A lysine on a helix near the end of the chain marks this binding site, its long side chain offering both a hydrocarbon stem and a charged tip. It belongs to the target, the UPF0235 protein SAMN02910344_00440 from Ruminobacter, against which we rank variants of a nanobody. All structures and binding effects here are model predictions, and experiments might show otherwise.

Target sequence: MEPLVVKDGRIIINVTVVPKSSRDSIVGILGDTVKVAVTAPPVDGKANAYVCKFLAGEFKTAKSNVSILKGETSKHKTIEIKDFRNVPALLKVYVDKSE

Starting nanobody: EVQLLESGGGLVQPGGSLRLSCAASGFIGRFSFLSWVRQAPGKGPEWVSGIFLFNGDTYYADSVQGRFTISRDNSKNTLYLQMNSLRAEDTAVYYCARMRMRFSGGTPAFTPFVSRGQGTLVTVSS

The predicted pose of the binder on its target:
């Protein structure tokens, strides 16, 4: 299973979130997921909003275009990204493969 | 399937300049990574430069950084490689290739060609 696919012009990305990190970053590939480190604490809905905001910046889209489809209470999340204008370097291979 | 046709090779003196062209026809996906790859006699292929078509990000091998410039004419579906300050060691057959994009330490790593052209010969000699 690919950690990121493009479907109907949208990115569907599976992430593993690592909270309480020293900085926000896309760390690498972890199994079938993209490992995303965030500085936010591991509690409540604030971590989810923070992850979506971080990904919106990385993919150059509005925060409202990034939404969690599955895993709102889990470190393993499925996230939808719409109207993106950038793909982070590590992930470019996966958008190429989805064509 | 994309078809790629290189042109613009020739004989040039050290320090000279040359511009290579790659005409692309057929389907090119918007997330494609197009590259210039060269092969000198008796050596394996060496990735030179690449461009990510989605947003125009460009990449260069250390051996050509600052001397070569990759560009694209969006209206003509044509990829260019401007080669300045040419050296004898730049002598090679230059290929235009569609490649999958992978990174190692911030630079694209070699990957198998999805497709490539027949090549154009560049000879840098006195």
């Amino acid at each position: 299973m690919e950690p990121l696919v493009v479907k109907d012009g949208r990115i569907i990305i599976n992430v593993t979130v690592v909270p309480k990190s020293s900085r926000d970053s896309i760390v690498g590939i972890l199994g079938d997921t993209v490992k995303v480190a965030v500085t936010a604490p591991p509690v409540d809905g604030k971590a989810n909003a923070y992850v979506c905001k971080f990904l919106a910046g990385e993919f150059k889209t509005a925060k409202s275009n990034v939404s969690i489809l599955k895993g709102e209470t889990s470190k393993h999340k499925t996230i939808e990204i719409k109207d993106f204008r950038n793909v982070p370097a590590l992930l470019k291979v996966y958008v190429d493969k989805s064509e | 399937e994309v078809q790629l046709l290189e042109s613009g090779g020739g004989l040039v003196q050290p320090g000279g300049s040359l511009r290579l062209s790659c005409a692309a026809s057929g389907f090119i996906g918007r997330f494609s990574f197009l590259s210039w790859v060269r092969q000198a006699p008796g050596k394996g292929p060496e990735w030179v430069s690449g461009i990510f078509l989605f947003n125009g990000d460009t990449y260069y091998a250390d051996s050509v950084q600052g001397r070569f410039t990759i560009s694209r004419d969006n209206s003509k579906n044509t990829l260019y490689l401007q080669m300045n300050s040419l050296r004898a060691e730049d002598t090679a057959v230059y290929y235009c290739a569609r490649m999958r994009m992978r990174f190692s330490g911030g630079t694209p790593a070699f990957t198998p060609f999805v497709s490539r052209g027949q090549g154009t010969l560049v000879t840098v000699s006195s």

Numbering is sequential along each chain and follows no antibody scheme. The target's lysine is Lys92, met at the start by binder Phe52, Asp57 and Tyr59 of the CDR2 loop and Met101 of CDR3. Each step makes its substitutions in the working design, the best binder so far.

## Step 1: positions 32 and 52

Problem: What do Ser32→Asp and Phe52→Asn do to binding?

Solution: They are predicted to weaken it greatly. Ser32 in CDR1 grazes target Asp96 and Glu99, while Phe52 rests on target Lys92. The variant has no reliable placement. Charge repulsion and lost ring packing are both plausible causes, and we cannot separate them.

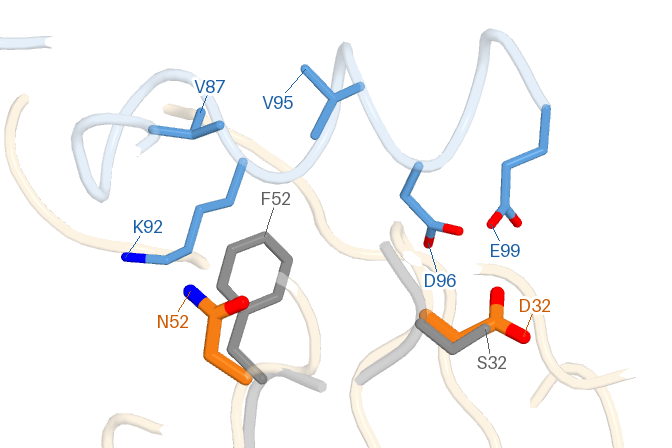
Ser32→Asp and Phe52→Asn laid onto the earlier pose, with old side chains gray, new ones orange and target residues, including Lys92, Asp96 and Glu99, blue. Here and below, any dashes link polar atoms that lie close in one sampled model; only those that persist from model to model count as bonds in the text.

## Step 2: positions 52 and 54

Problem: Is a variant with Phe52→Asp and Phe54→Ile worth synthesizing for tighter binding?

Solution: No, it is expected to bind far worse. Phe54 in CDR2 lies along the target loop from Phe84 to Val87, and Phe52 against target Lys92. Without these rings the binder finds no convincing pose, perhaps because smaller side chains cannot cover that surface.

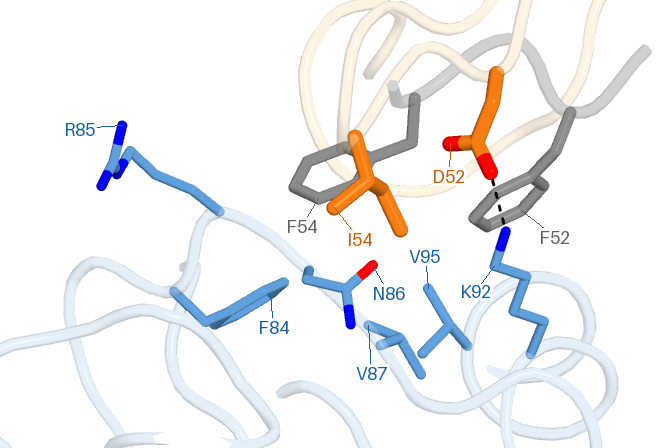
Phe52→Asp and Phe54→Ile beside target Phe84 to Val87 and Lys92.

## Step 3: position 98

Problem: Can you tell whether Arg98→Tyr damages the interface?

Solution: Yes, predicted binding suffers badly. Arg98 in CDR3 forms a salt bridge with target Asp96. Neutral tyrosine cannot supply that charge, which probably explains why the variant cannot be placed with confidence.

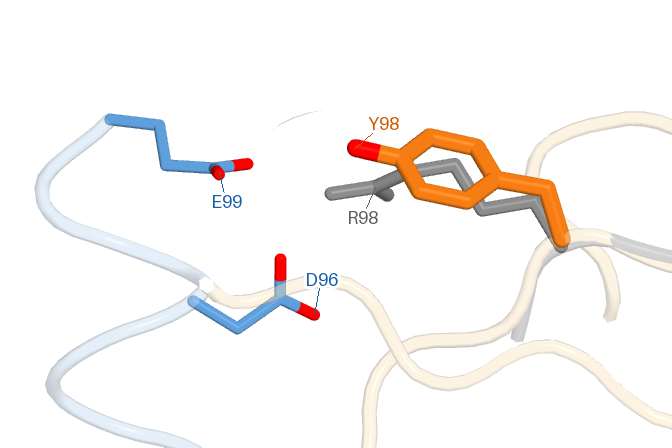
Arg98→Tyr laid onto the earlier pose, with target Asp96 and Glu99.

## Step 4: positions 30 and 54

Problem: Do Arg30→Tyr and Phe54→Gln sacrifice binding strength?

Solution: Yes, much of the predicted strength goes. Arg30 in CDR1 has a backbone hydrogen bond with target Glu99, and Phe54 covers the target loop; the new contacts are uncertain. Removing a positive charge near the acid could hurt, as could swapping a ring for a polar amide.

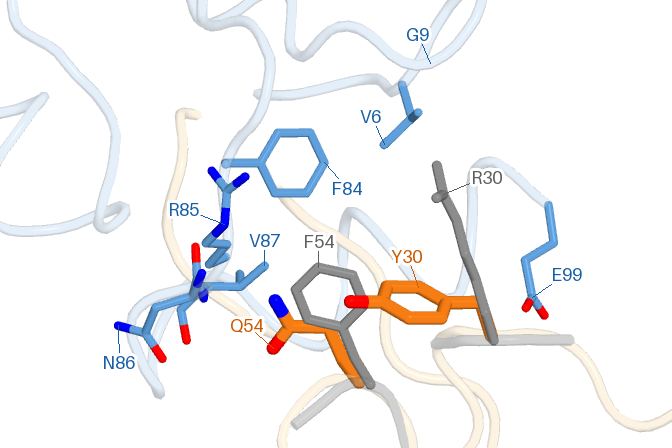
Arg30→Tyr and Phe54→Gln laid onto the earlier pose, with target Phe84 to Val87 and Glu99.

## Step 5: position 31

Problem: Is binding lost with Phe31→His?

Solution: Yes, computed binding declines steeply. Phe31 in CDR1 nestles against target Phe84, Val95 and Glu99, and has a backbone hydrogen bond with the last. Histidine yields no dependable pose, suggesting that a smaller, more polar ring suits this largely hydrophobic patch poorly.

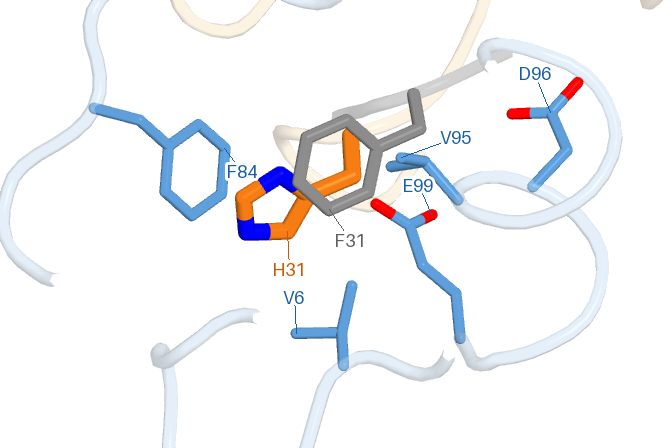
Phe31→His among target Val6, Phe84, Val95 and Glu99.

## Step 6: positions 52 and 55

Problem: What happens to binding with Phe52→Tyr and Asn55→Asp?

Solution: It is predicted to weaken sharply. Phe52 touches target Lys92, and Asn55 in CDR2 hydrogen bonds to target Asn86; the variant's arrangement is unclear. The added hydroxyl may fit badly, or aspartate may fail because it cannot donate a hydrogen bond as asparagine's amide can.

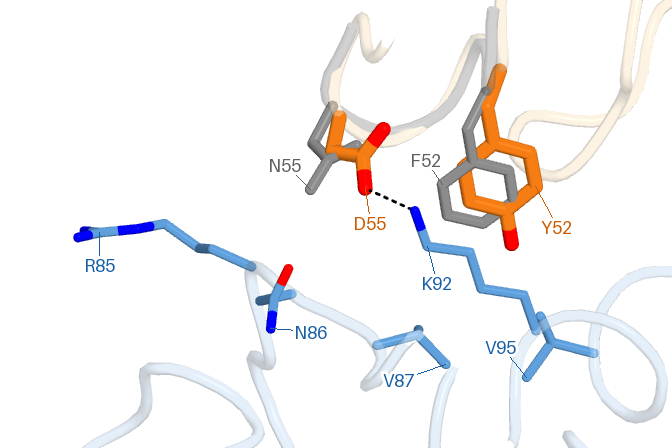
Phe52→Tyr and Asn55→Asp near target Asn86, Val87 and Lys92.

## Step 7: positions 52 and 57

Problem: Would you synthesize Phe52→Ile with Asp57→Thr to get a tighter binder?

Solution: No, modelled binding is far worse. Target Lys92 meets the ring of binder Phe52 and forms a salt bridge with binder Asp57. Replacing both leaves no credible pose, plausibly because the lysine loses partners for its stem and tip together.

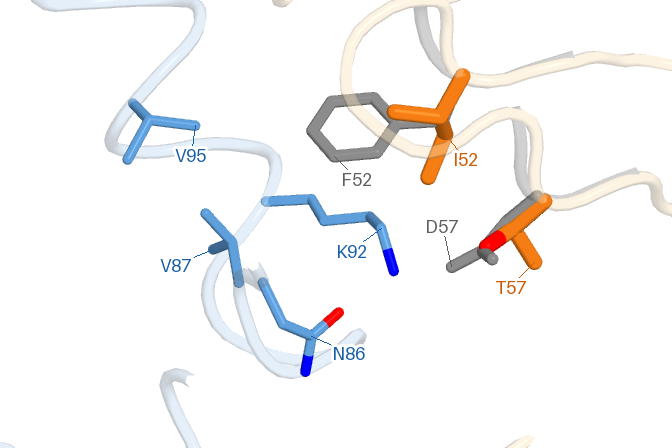
Phe52→Ile and Asp57→Thr laid onto the earlier pose, with target Val87 and Lys92.

## Step 8: position 52

Problem: Does Phe52→Tyr by itself damage the interface?

Solution: Yes, binding is expected to suffer. Phenylalanine leans on target Lys92, whereas the tyrosine variant has no trustworthy placement, so even an extra hydroxyl seems unwelcome. The drop is smaller than in step 6, suggesting that Asn55→Asp adds harm in that pairing.

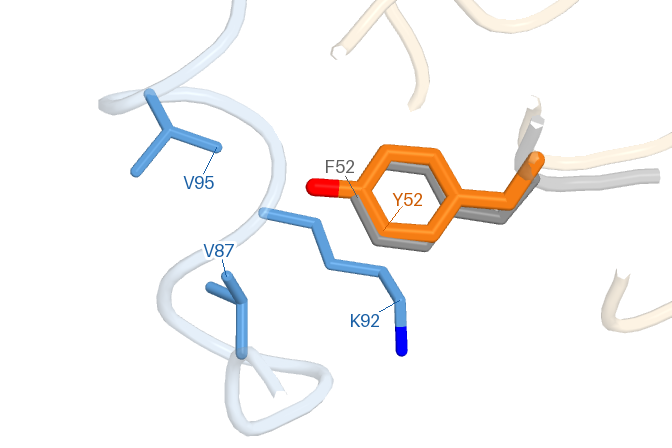
Phe52→Tyr beside target Val87, Lys92 and Val95.

## Step 9: position 112

Problem: Does Pro112→Glu sacrifice binding strength?

Solution: No, predicted strength improves, and Glu112 enters the working design. Neither residue at this CDR3 position keeps contact with the target, and the backbone hydrogen bonds linking binder Arg30 and Phe31 to target Glu99 disappear. The contacts do not explain the gain, though removing proline might let the loop settle differently.

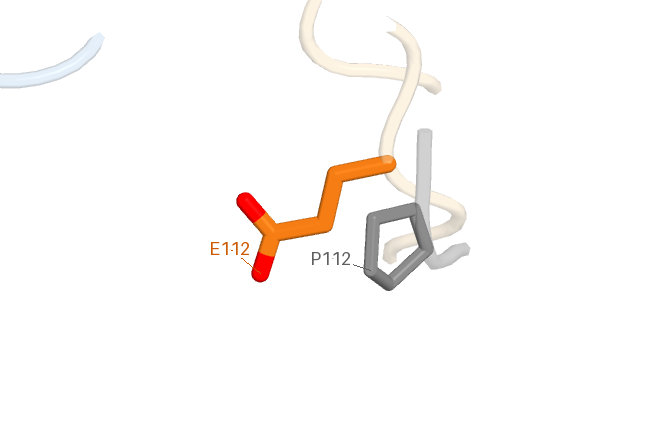
Pro112→Glu, with no target residue close enough to draw.

## Step 10: position 52 with Glu112

Problem: Is binding lost with Phe52→Tyr in this new background?

Solution: Yes, it declines in the prediction. Phe52 now touches target Val87 and Lys92, while tyrosine keeps only the lysine. The backbone hydrogen bonds to target Glu99 return, but binder Asp57 loses its salt bridge to target Lys92. The hydroxyl may disturb the fit around that lysine.

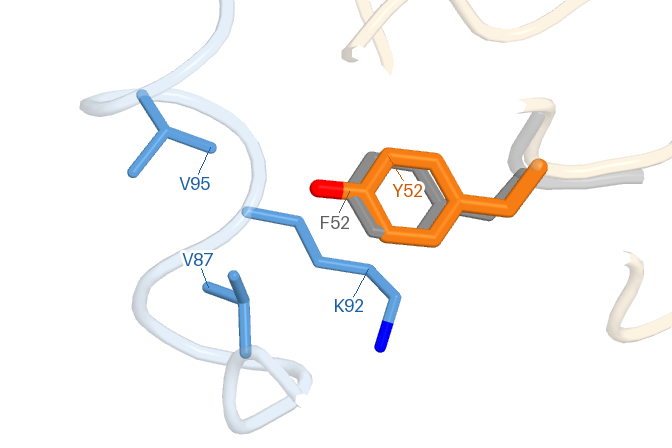
Phe52→Tyr with target Val87, Lys92 and Val95.

## Step 11: positions 104 and 106

Problem: What do Ser104→Asp and Gly106→Asn do to binding?

Solution: They are predicted to strengthen it, and both join the working design. Neither CDR3 position holds a lasting contact with the target before or after. An effect on loop shape or charge is possible, but the contacts offer no explanation and neither substitution can take sole credit.

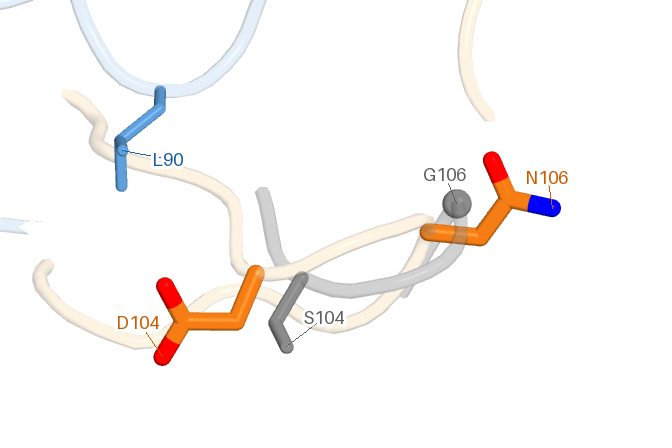
Ser104→Asp and Gly106→Asn, with target Leu90.

## Step 12: positions 31 and 102

Problem: Is a variant with Phe31→Ala and Arg102→Lys worth making for tighter binding?

Solution: No, its computed binding is much weaker. Phe31 sits against target Val6, Phe84, Val95 and Glu99, and Arg102 in CDR3 lies across target Leu90 and Val93. No clear pose emerges for the variant. Alanine probably leaves a hydrophobic gap, although the lysine may contribute too.

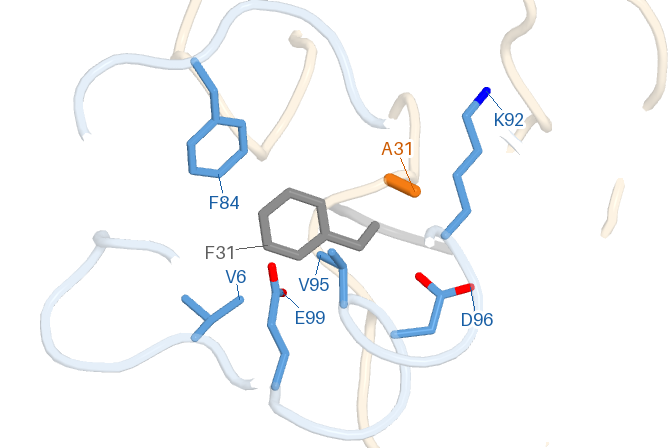
Phe31→Ala among target Val6, Phe84, Val95 and Glu99.

## Step 13: position 31

Problem: Can you tell whether Phe31→Trp harms the interface?

Solution: Yes, modelled binding suffers severely. Phenylalanine's fit against target Val6, Phe84, Val95 and Glu99 gives way to an uncertain placement. Tryptophan may be too bulky, which, alongside histidine and alanine, suggests a patch selective for both size and polarity.

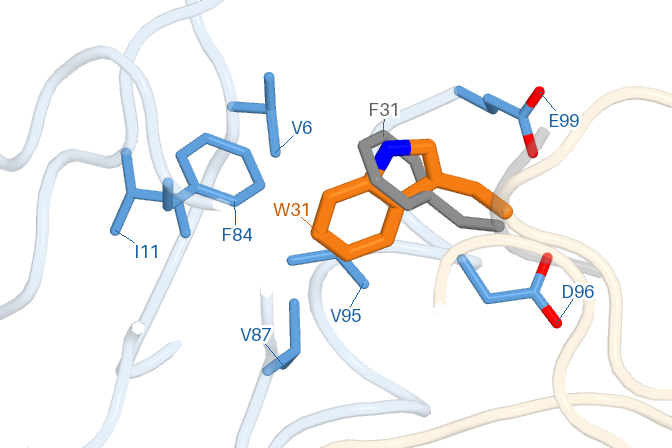
Phe31→Trp laid onto the earlier pose, with target Val6, Ile11, Phe84 and Val95.

## Step 14: position 27

Problem: Does Phe27→Asp cost binding strength?

Solution: Yes, the predicted cost is large. Phe27 in CDR1 has no persistent target contact, yet the variant cannot be positioned reliably. Direct contacts do not account for this; the ring may support the loop that presents binder Phe31.

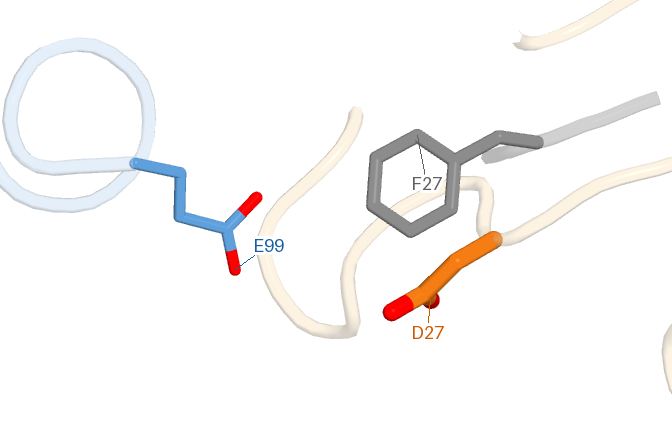
Phe27→Asp, with target Glu99.

## Step 15: position 103

Problem: Is binding lost with Phe103→Met?

Solution: Yes, it is expected to fall sharply. Phe103 in CDR3 only brushes target Ala89 and Leu90. Methionine settles onto target Leu90 and Val93, and binder Met101 gains contact with target Lys92. However, binder Arg102 leaves that same leucine and valine, and binder Arg100 leaves target Asp96. Methionine may win its contacts at its neighbours' expense.

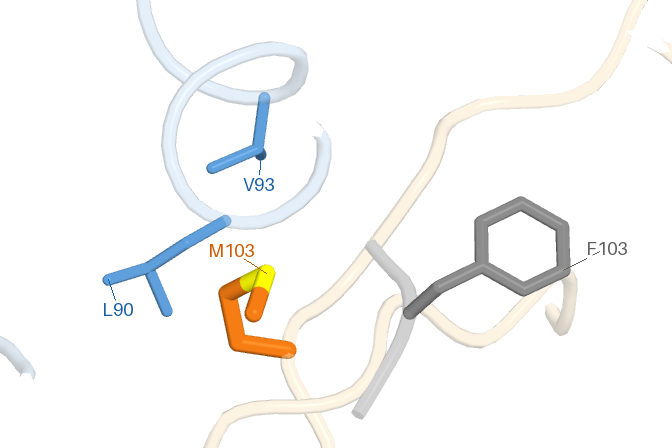
Phe103→Met, with the old binder laid onto the new pose beside target Leu90 and Val93.

## Step 16: position 102

Problem: What does Arg102→Tyr do to binding?

Solution: It strengthens predicted binding, so the working design takes Tyr102. Arginine touches target Leu90 and Val93, tyrosine only Val93. Binder Arg100 shifts from target Asp96 to Lys97, while binder Phe54 and Phe110 lose contact with target Val87 and Val93, respectively. A neutral ring may suit this hydrophobic helix face better, though the contacts alone do not settle it.

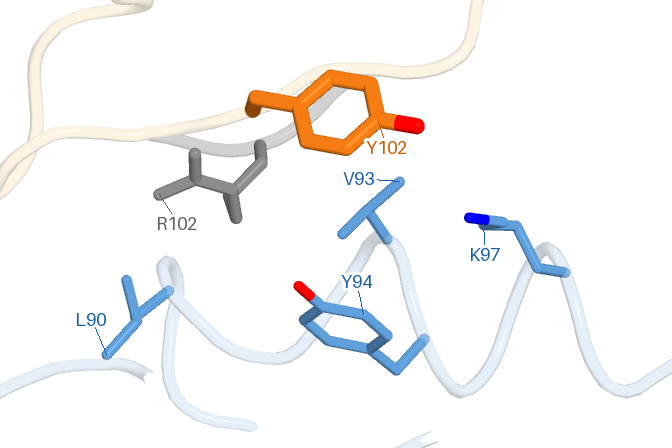
Arg102→Tyr beside target Leu90, Val93, Tyr94 and Lys97.

## Step 17: position 100

Problem: Is Arg100→Tyr worth synthesizing if we want tighter binding?

Solution: No, it is predicted to bind far worse. Arg100 in CDR3 stretches along target Val93 and Lys97, and its replacement leaves the pose in doubt. A rigid ring may be unable to follow that path, and it also removes a positive charge near target Asp96.

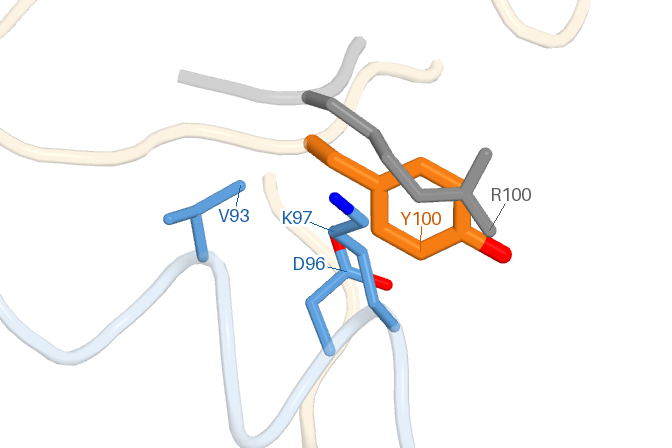
Arg100→Tyr laid onto the earlier pose, with target Val93, Asp96 and Lys97.

## Step 18: positions 30 and 31

Problem: Would you say Arg30→Met and Phe31→Trp damage the interface?

Solution: Yes, computed binding suffers greatly. Arg30 now forms a salt bridge with target Glu99, and Phe31 occupies its hydrophobic patch; the variant's contacts cannot be assigned. Tryptophan alone is harmful in step 13, so we cannot tell what losing the salt bridge adds.

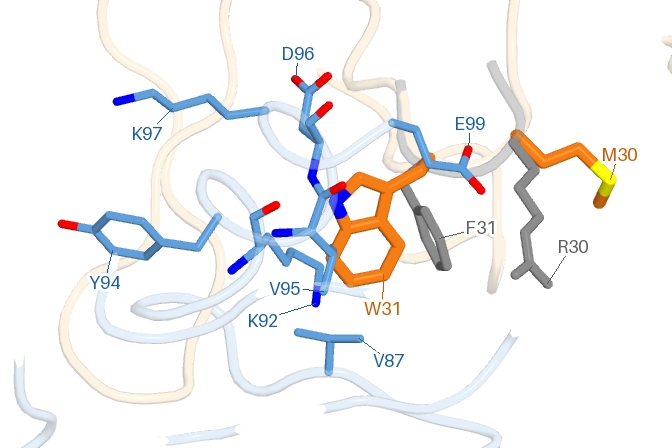
Arg30→Met and Phe31→Trp laid onto the earlier pose, with target Val95, Asp96 and Glu99.

## What the target wants

The best design is that of step 16, which carries Arg102→Tyr, Ser104→Asp, Gly106→Asn and Pro112→Glu and is predicted to bind far better than the start.

Final nanobody: EVQLLESGGGLVQPGGSLRLSCAASGFIGRFSFLSWVRQAPGKGPEWVSGIFLFNGDTYYADSVQGRFTISRDNSKNTLYLQMNSLRAEDTAVYYCARMRMYFDGNTPAFTEFVSRGQGTLVTVSS

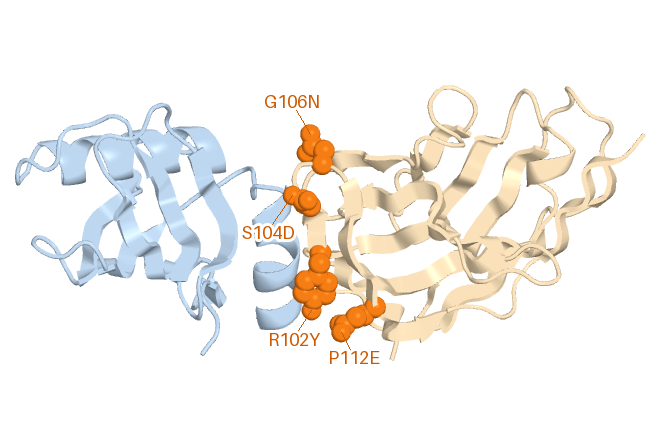
The final complex, with the target pale blue, the binder pale orange and side chains that differ from the start as orange spheres.

The predictions favor a binder that surrounds target Lys92, with Phe33 and Phe52 for packing, Asp57 for a salt bridge and Tyr59 for a hydrogen bond. They favor phenylalanine at binder position 31, against target Val6, Phe84 and Val95, and arginine at 98, paired with target Asp96. Along the target helix, they prefer the binder's flexible Arg100 with aromatic Tyr102 and Phe103.

Binder Phe54 and Asn55 hold the target loop, and binder Arg30 pairs with target Glu99, although these positions are varied only in combination. Away from direct contact, the predictions favor Glu112 and the pair Asp104 and Asn106 in CDR3.

They argue against resizing the ring at binder position 31, adding a hydroxyl at 52, or trading arginine for tyrosine at 98 or 100. They also warn against treating little contact as freedom to substitute, since Phe27→Asp and Phe103→Met each carry a large predicted cost.